The surface this antibody covered was one face of a helix, together with a neighbouring strand and loop, on a bacterial DUF4160 domain-containing protein. Aromatic and aliphatic side chains filled its middle, with lysines toward one end and a glutamate at the other.

The target's sequence was: MPKYSFLKYGIEIRPNEHNHKGQMAHIHIYIHGEEVGSMFLNGELRDGKLKSKDMKIVRQYVLENADEFQALWNEYQNSAY

The starting Fv was: VH: QVQLQQSGTELVMPGASVKMSCKASGYTSTNSDNHWVKQRPGQGLEWIGSISTGSGSTSHNEKFKGKATLTVDESSSTAYMQLSSLTSEDSAVYFCSRSKTPLGPMYYWGQGTSVTVSS VL: DIVLTQSPAILSVSPGERVSFSCRASQNSDLPAHWYQQRTNESPRLIIKYAELLASGIPSRFSGSGSGTDFTLSINSVESEDIADYYCQQSFNDSLTFGGGTKLELK

This is the structural model for those sequences.
């Protein structure tokens, strides 16, 4: 299960979500080890709430890694078969 | 793998203008910013300005407003910087670089273009 | 505007020593600093991103830390190939700023 960590943030792409037909690719956000929400790979918050400062940092990181995250998401979707 | 190839050395007269280029290759697509960075001999790095490859929006270090004009040609994957009203203070190496997102880290760097303004 | 102050201007060390580079911002930009290495007659190279993450292909002897206005780059055992100038960089609003640099040299 890939996890990415920097500063107080954690980012996770969950393999079990490959069973949800029609879901858009997204990641889950942790602050100080607690899940606070999830974000689409285009930087839009999917659920949860983040302070403006945290949103700015997490969004930049997600956008910079969007291709890698999309590839991992697609790999999990293909592995479901 | 992105590679940035910059145009060659420029020897120019004071008061003239120079336009240099930065061509990206190995690039598959994505929005990114092109950055221009000045380095005088024996000195540090100084950000000049940036241009978004997607929107064409620019931002400049206040010091270089009016000095540097940034453009991009999306069809050739080439960014340009024109420096005007050249003085000896403009003699430097000029690097181009690219980030993957606006204001992000600069992952890719060109080899630099040397400009010498003769006195 | 943000000013990034790097200290000291020059670090002189022997191979194998641990070294640390300081970068201090004049105000908090809310974004973490990044670090670049520039060897003589070469282009800069990204080595640390988001204050603490190694860039691709960078040896694990490099590390970064810090937040807010204080950022540190460290090399835990200097090698001769590490002789270079080191720059921190931060974004603020629509602007980018480099620190003045720290030169690493051998004794």
């Amino acid at each position: 299960m890939p996890k990415y960590s920097f500063l107080k943030y954690g980012i996770e792409i969950r393999p079990n979500e490959h069973n949800h037909k029609g879901q858009m690719a997204h990641i889950h956000i942790y602050i100080h080890g607690e899940e606070v929400g999830s974000m689409f790979l285009n930087g839009e918050l999917r659920d949860g709430k983040l302070k403006s400062k945290d949103m700015k940092i997490v969004r930049q990181y997600v956008l910079e890694n969007a291709d890698e995250f999309q590839a991992l998401w697609n790999e999990y979707q293909n592995s479901a078969y | 793998q992105v590679q940035l190839q910059q145009s060659g050395t420029e020897l120019v007269m004071p008061g003239a203008s120079v336009k240099m280029s930065c061509k990206a290759s190995g690039y598959t697509s994505t929005n990114s910013d092109n950055h221009w960075v000045k380095q005088r001999p024996g000195q540090g790095l100084e950000w000049i300005g940036s241009i978004s490859t997607g929107s064409g929006s620019t931002s400049h270090n206040e010091k270089f407003k009016g000095k540097a004009t940034l453009t991009v040609d999306e069809s050739s994957s080439t960014a340009y910087m024109q420096l005007s009203s050249l003085t000896s203070e403009d003699s430097a190496v000029y690097f181009c670089s690219r980030s993957k997102t606006p204001l992000g880290p600069m992952y890719y760097w060109g080899q630099g273009t040397s400009v010498t303004v003769s006195s | 505007d943000i000013v990034l102050t790097q200290s000291p201007a020059i670090l002189s060390v022997s191979p194998g020593e641990r070294v640390s580079f300081s970068c201090r911002a004049s105000q908090n930009s809310d974004l973490p600093a990044h670090w670049y290495q520039q060897r003589t007659n070469e282009s800069p190279r990204l080595i640390i991103k988001y204050a603490e993450l190694l860039a691709s292909g960078i040896p694990s002897r490099f590390s970064g830390s810090g937040s807010g206005t204080d950022f540190t780059l460290s090399i835990n055992s200097v090698e001769s190939e590490d002789i270079a100038d080191y720059y921190c960089q931060q974004s603020f609003n629509d602007s980018l700023t480099f620190g003045g640099g720290t030169k690493l040299e051998l004794k």

Numbering ran sequentially along each chain, without any antibody scheme. Every structure and outcome here came from computation, and none was checked at the bench.

At the outset, heavy-chain CDR3 lay against the target's Gln60, Leu63 and Glu64. Light-chain CDR1 covered Leu7, Lys53, Lys56 and Ile57, while light-chain CDR2 reached from Phe6 and Leu7 across to Glu64. A script chose the mutations, always building on the current lead.

The first mutant carried heavy-chain Pro105Asn, and predicted affinity rose sharply. The CDR3 proline had only rested against the target's Glu64, whereas asparagine hydrogen-bonded to it, although heavy-chain Thr101 gave up its own bond to that glutamate. An amide donor plausibly suited the carboxylate better than a nonpolar ring. This mutant became the current lead.

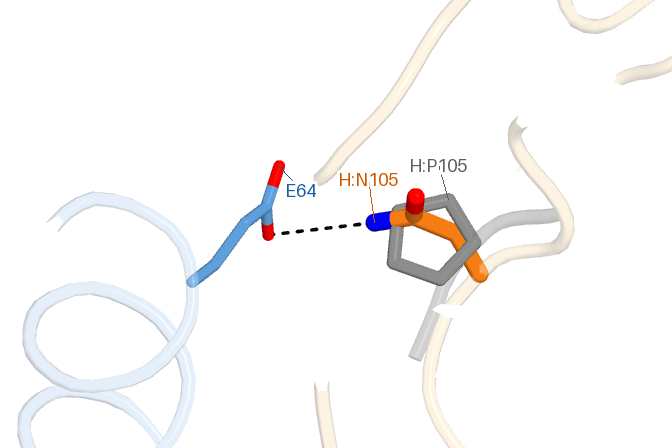
Heavy-chain Pro105Asn beside the target's Glu64, with the old side chain gray, the new one orange and target residues blue. Dashes in these pictures mark polar contacts in a single prediction; a bond that most other predictions lack is treated as absent in the text.

With heavy-chain Thr101Phe and Pro102Gln, the antibody was far less likely to bind, by the model. Thr101 had hydrogen-bonded to the target's Gln60 and touched Leu63 and Glu64, and Pro102 had bonded to Gln60 through its backbone. No reliable complex emerged, so added bulk and a loosened loop both remained possible causes.

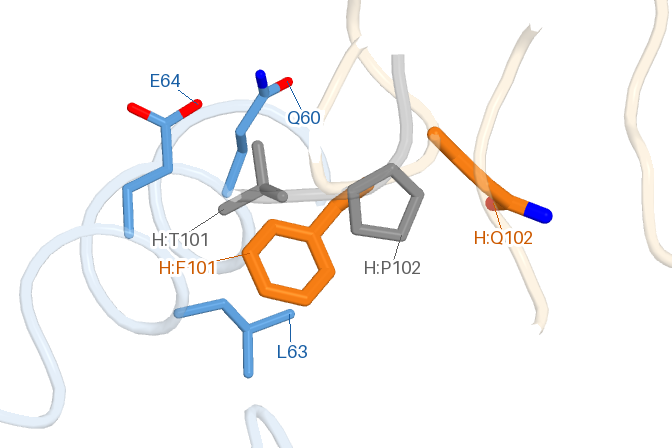
Heavy-chain Thr101Phe and Pro102Gln with the target's Gln60, Leu63 and Glu64.

Heavy-chain Thr101Gly, combined with light-chain Asn28Gln and Tyr50Ile, was greatly inferior by the score. Asn28 had merely grazed the target's Lys53, but Tyr50 had spanned Phe6, Gln60, Tyr61 and Glu64, hydrogen-bonding to the last. The model could not place this mutant with confidence, perhaps because it lacked both that ring and the threonine side chain.

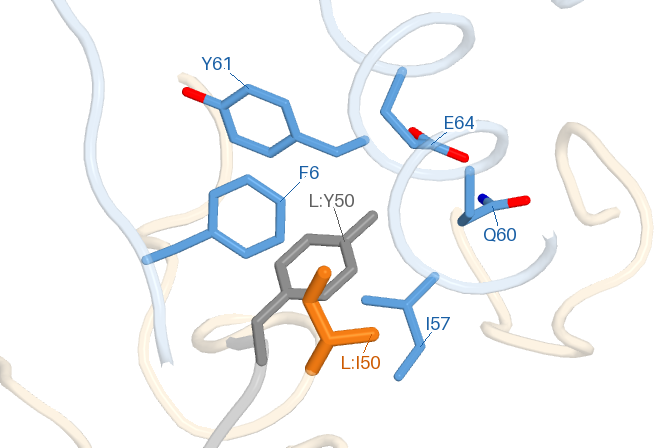
Light-chain Tyr50Ile with the target's Phe6, Ile57, Gln60, Tyr61 and Glu64.

Next came heavy-chain Ser32Tyr and Asn105Pro with light-chain Ser29Ala, and the modelled interface deteriorated badly. Position 32 stayed clear of the target, and position 29 still just brushed its Lys53. The restored proline lost asparagine's hydrogen bond to Glu64, and heavy-chain Thr101 regained its own. Undoing the earlier gain was the likeliest cause.

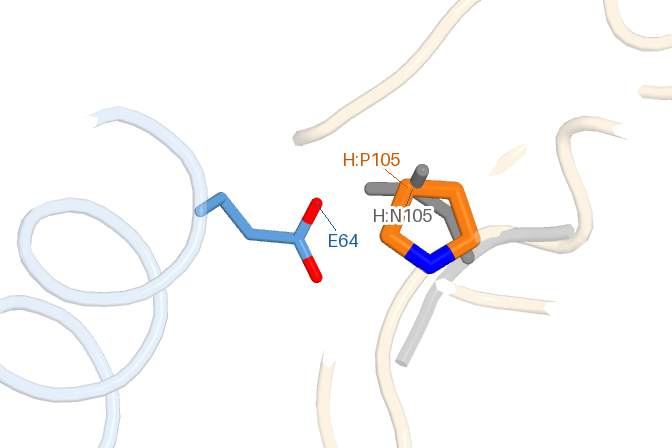
Heavy-chain Asn105Pro beside the target's Glu64.

Heavy-chain Thr101Ile and Asn105His, plus light-chain Ser29Leu, were predicted to diminish binding severely. Isoleucine lacked the hydroxyl that had served the target's Gln60, and histidine put a ring where an amide had met Glu64. Without a dependable structure, neither could be singled out, nor the leucine near Lys53 excluded.

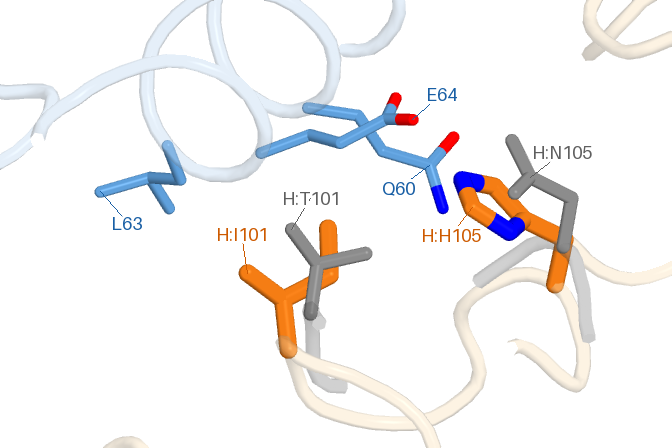
Heavy-chain Thr101Ile and Asn105His with the target's Gln60, Leu63 and Glu64.

When heavy-chain Asn34Met joined light-chain Asn93Leu and Ser95Pro, the modelled interface improved. None of these positions had held a steady contact, but Leu93 in light-chain CDR3 now lay against the target's Lys56, whose long hydrocarbon stem can accept a nonpolar partner. Gln60 gained hydrogen bonds from the heavy-chain Leu103 backbone and from light-chain Ser91, while light-chain Tyr50 stopped packing against Glu64. The credit could not be divided, and all three mutations entered the current lead.

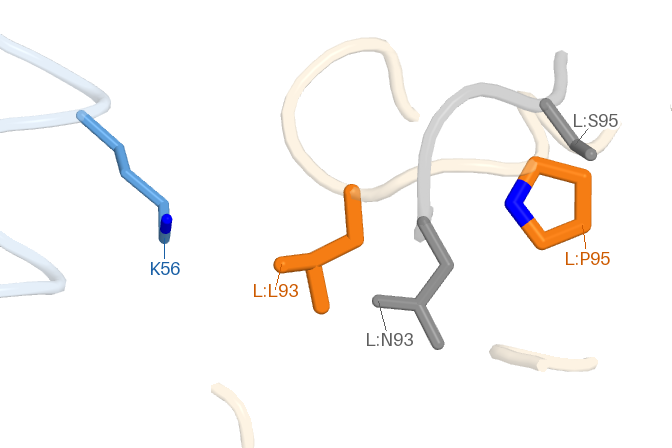
Light-chain Asn93Leu and Ser95Pro with the target's Lys56.

Light-chain Leu31Arg, on its own, made predicted affinity fall steeply. This CDR1 leucine had been seated against the target's Ile57, and the mutant found no convincing position. Arginine probably spoiled that hydrophobic pairing while bringing positive charge close to Lys53 and Lys56.

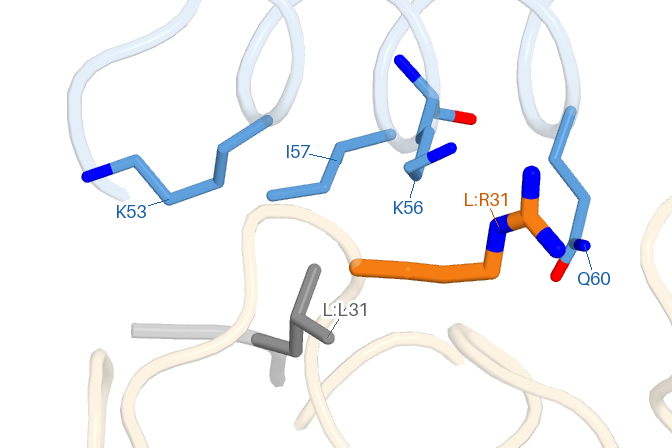
Light-chain Leu31Arg laid onto the earlier design's pose, with the target's Lys53, Lys56, Ile57 and Gln60.

The light-chain Tyr50Trp mutant was much less likely to bind, by the model. Tryptophan still covered the target's Phe6, Gln60 and Tyr61 and bonded to Glu64, but tyrosine's hydrogen bonds to the backbone of Gln60 and Tyr61 vanished. Light-chain Leu31 also left Ile57, light-chain Glu52 stopped packing on Leu7, and heavy-chain Asn105 lost a backbone bond to Glu64. The larger ring seemed to unsettle its neighbours.

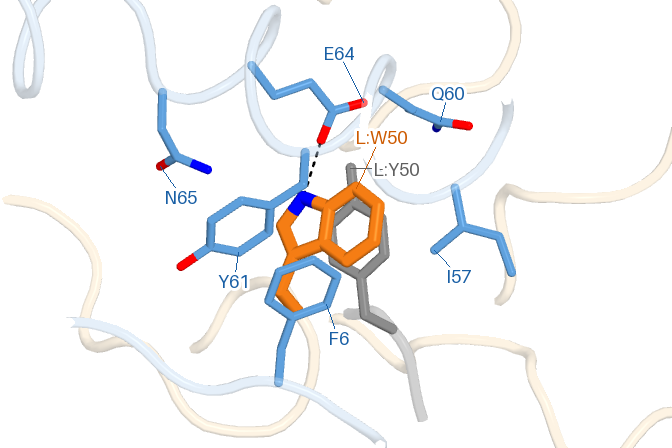
Light-chain Tyr50Trp with the target's Phe6, Ile57, Gln60, Tyr61, Glu64 and Asn65.

Light-chain Asp30Asn, Leu31Glu and Leu53Pro together proved far inferior by the score. They removed the charge behind a salt bridge to the target's Lys53, put an acid beside Ile57, and replaced a leucine that had leaned on Phe6. Any of these might have mattered, and the predicted complex was too uncertain to say which.

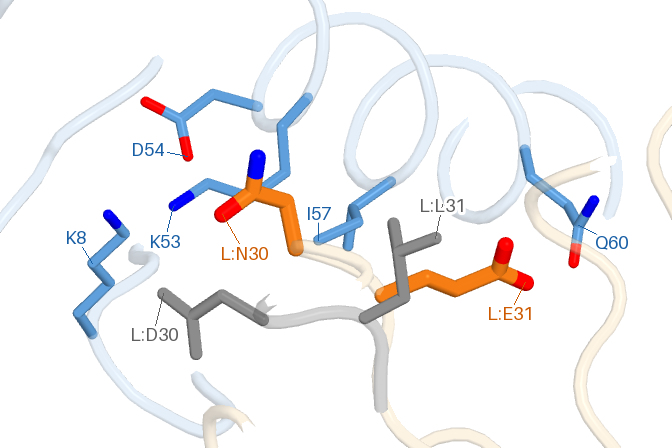
Light-chain Asp30Asn and Leu31Glu laid onto the earlier design's pose, with the target's Lys8, Lys53, Asp54, Ile57 and Gln60.

Predicted affinity fell with light-chain Leu31Gly and Glu52Asp. Glycine hardly reached the target's Ile57, whereas aspartate kept glutamate's contacts with Phe6 and Leu7, including the hydrogen bond to the Leu7 backbone. Around Glu64, heavy-chain Tyr107 let go and heavy-chain Asn105 lost its backbone bond, while light-chain Lys49 formed a salt bridge. The missing leucine looked the likelier cause, though it was not isolated.

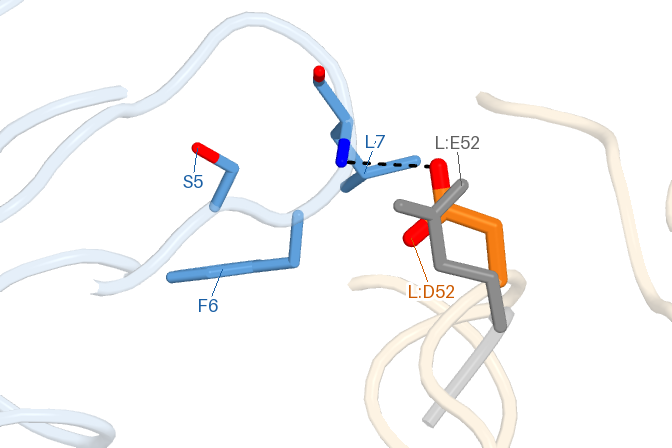
Light-chain Glu52Asp with the target's Ser5, Phe6 and Leu7.

For heavy-chain Met34Ser and Thr101Tyr with light-chain Leu31Asp, the modelled interface deteriorated drastically. Met34 had made no lasting contact, but Thr101 had touched the target's Leu63 and Glu64, and Leu31 had covered Ile57. No trustworthy arrangement was found, and another charge at position 31 was one reasonable suspect.

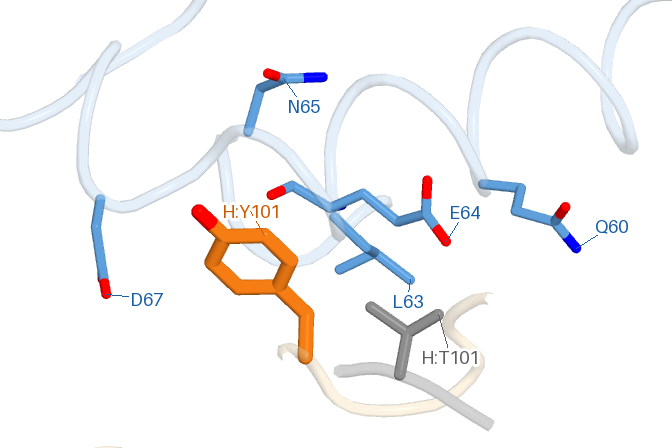
Heavy-chain Thr101Tyr laid onto the earlier design's pose, with the target's Gln60, Leu63, Glu64, Asn65 and Asp67.

Heavy-chain Asn31Arg and Ser32Tyr were predicted to boost binding. Neither CDR1 position touched the target steadily before or after, so direct contacts did not explain the gain. Elsewhere, light-chain Asp30 moved its salt bridge from the target's Lys53 to Lys8, while Lys53 met light-chain Leu31 and the backbone of light-chain Ser29. Heavy-chain Asn105 and Tyr107 lost side-chain bonds to Glu64, though Asn105 kept its backbone bond. Both mutations were carried into the current lead.

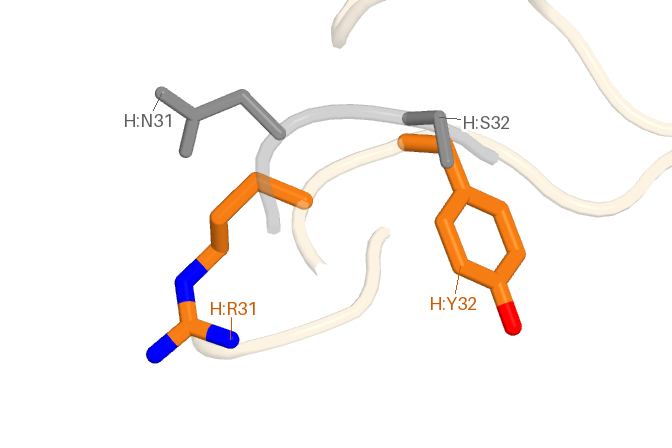
Heavy-chain Asn31Arg and Ser32Tyr, with no target residue near enough to be drawn.

Light-chain Glu52Phe left the antibody far less likely to bind, by the model. Phenylalanine still touched the target's Leu7, but lost the hydrogen bond to its backbone and the contact with Phe6, from which light-chain Leu53 also withdrew. Despite its greasy surroundings, this position apparently needed a polar group for that backbone.

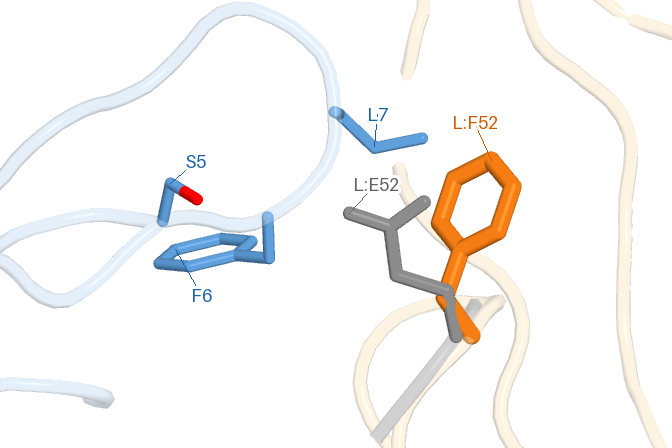
Light-chain Glu52Phe with the target's Ser5, Phe6 and Leu7.

A mutant with heavy-chain Asn105Lys and light-chain Ser29Tyr and Leu53Tyr was markedly inferior by the score. The original residues had met the target's Glu64, Lys53 and Phe6, respectively, the first two through backbone hydrogen bonds. Lysine might have complemented Glu64, but all three replacements were larger and may have crowded the interface. The model offered no firm structure to check.

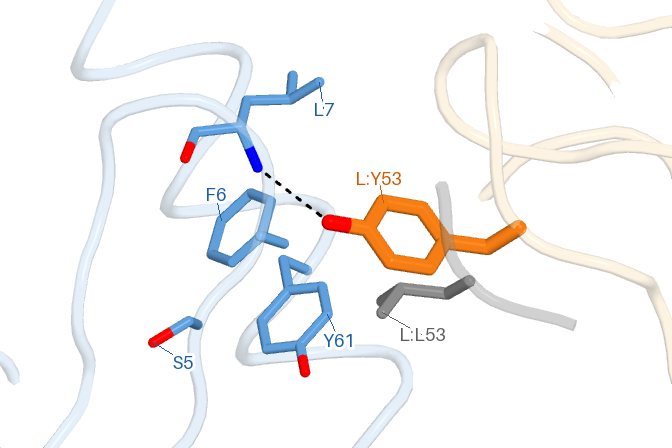
Light-chain Leu53Tyr with the target's Ser5, Phe6, Leu7 and Tyr61.

Light-chain Ser29Thr and Asp30Ser brought a large drop in predicted affinity. Serine at position 30 could not replace aspartate's salt bridge to the target's Lys8, and branched threonine may have disturbed the backbone bond to Lys53. Both ideas remained guesses, since the mutant could not be positioned reliably.

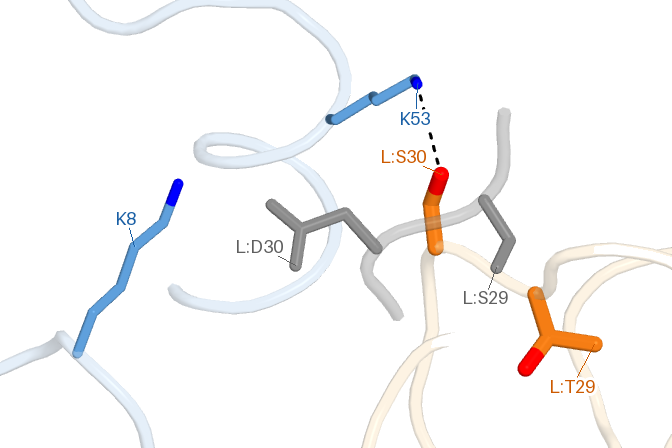
Light-chain Ser29Thr and Asp30Ser with the target's Lys8 and Lys53.

Light-chain Ser29Thr, Phe92Tyr and Leu93Ser were predicted to diminish binding greatly. Phe92 had nestled against the target's Ile57 and Gln60, and Leu93 against Lys56, so both replacements made a nonpolar patch more polar. Again no credible complex appeared, and the threonine, shared with the preceding mutant, could equally have been responsible.

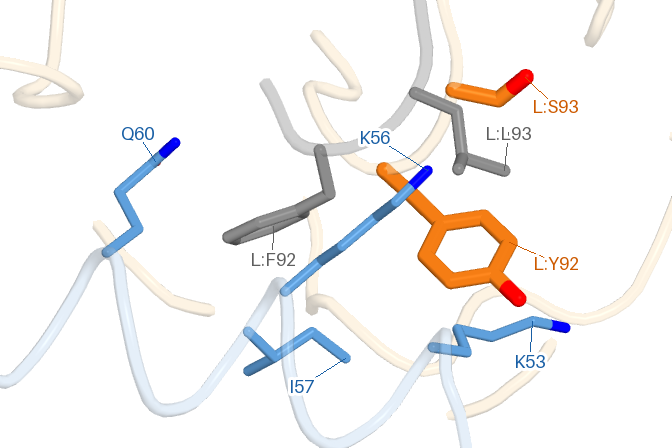
Light-chain Phe92Tyr and Leu93Ser laid onto the earlier design's pose, with the target's Lys53, Lys56, Ile57 and Gln60.

With light-chain Glu52Asp and Leu53Gln, the modelled interface deteriorated sharply. Aspartate lost the target's Leu7 and scarcely touched Phe6, and glutamine left Phe6 for Tyr61. Light-chain Leu93 came off Lys56, and heavy-chain Asn105 lost its backbone bond to Glu64. Aspartate had kept its contacts in an earlier mutant, so its shorter reach alone seemed an incomplete explanation.

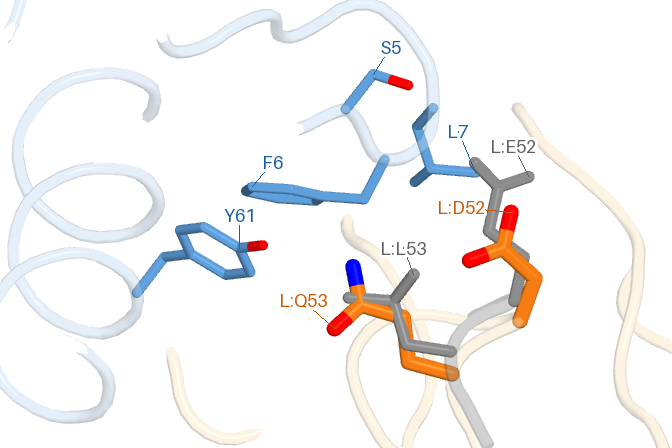
Light-chain Glu52Asp and Leu53Gln with the target's Ser5, Phe6, Leu7 and Tyr61.

The best design overall therefore carried heavy-chain Asn31Arg, Ser32Tyr, Asn34Met and Pro105Asn, with light-chain Asn93Leu and Ser95Pro. It was far superior to the start by the score, and its interface was modelled with confidence.

Its sequence was: VH: QVQLQQSGTELVMPGASVKMSCKASGYTSTRYDMHWVKQRPGQGLEWIGSISTGSGSTSHNEKFKGKATLTVDESSSTAYMQLSSLTSEDSAVYFCSRSKTPLGNMYYWGQGTSVTVSS VL: DIVLTQSPAILSVSPGERVSFSCRASQNSDLPAHWYQQRTNESPRLIIKYAELLASGIPSRFSGSGSGTDFTLSINSVESEDIADYYCQQSFLDPLTFGGGTKLELK

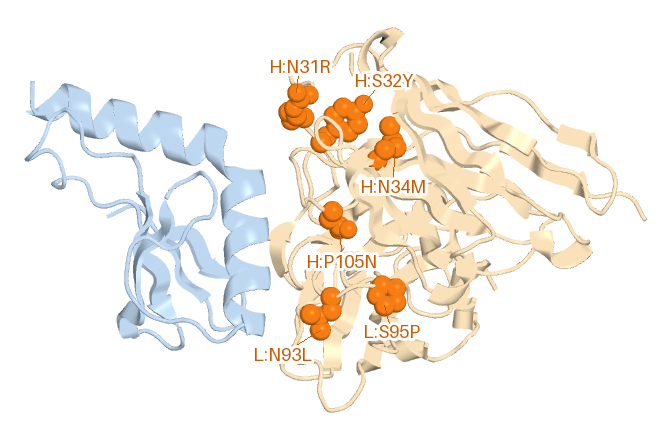
The whole final complex, with the target pale blue, the antibody pale orange and side chains that differ from the start as orange spheres.

So what did this target want? The predictions favored a snug nonpolar cover from the light chain: Leu31, Pro32 and Phe92 around the target's Ile57, Leu53 on Phe6, and Leu93 along Lys56. They favored tyrosine at light-chain position 50, lying against Phe6 and Tyr61 and hydrogen-bonding to Glu64 and the Tyr61 backbone.

Around that cover, they favored well-placed polar partners: light-chain Glu52 for the Leu7 backbone, light-chain Asp30 for a nearby lysine, and light-chain Ser91 with the heavy-chain Leu103 backbone for Gln60. In heavy-chain CDR3, asparagine was preferred at position 105 beside Glu64, and threonine at 101 beside Leu63, although the threonine was never changed alone.

The clearest things to avoid, by these predictions, were arginine at light-chain position 31, tryptophan at 50, phenylalanine at 52, and proline at heavy-chain position 105. Combined mutants also cautioned against acids beside the target's Ile57, losing the charge of light-chain Asp30, and replacing the leucines on Phe6 and Lys56 with polar side chains.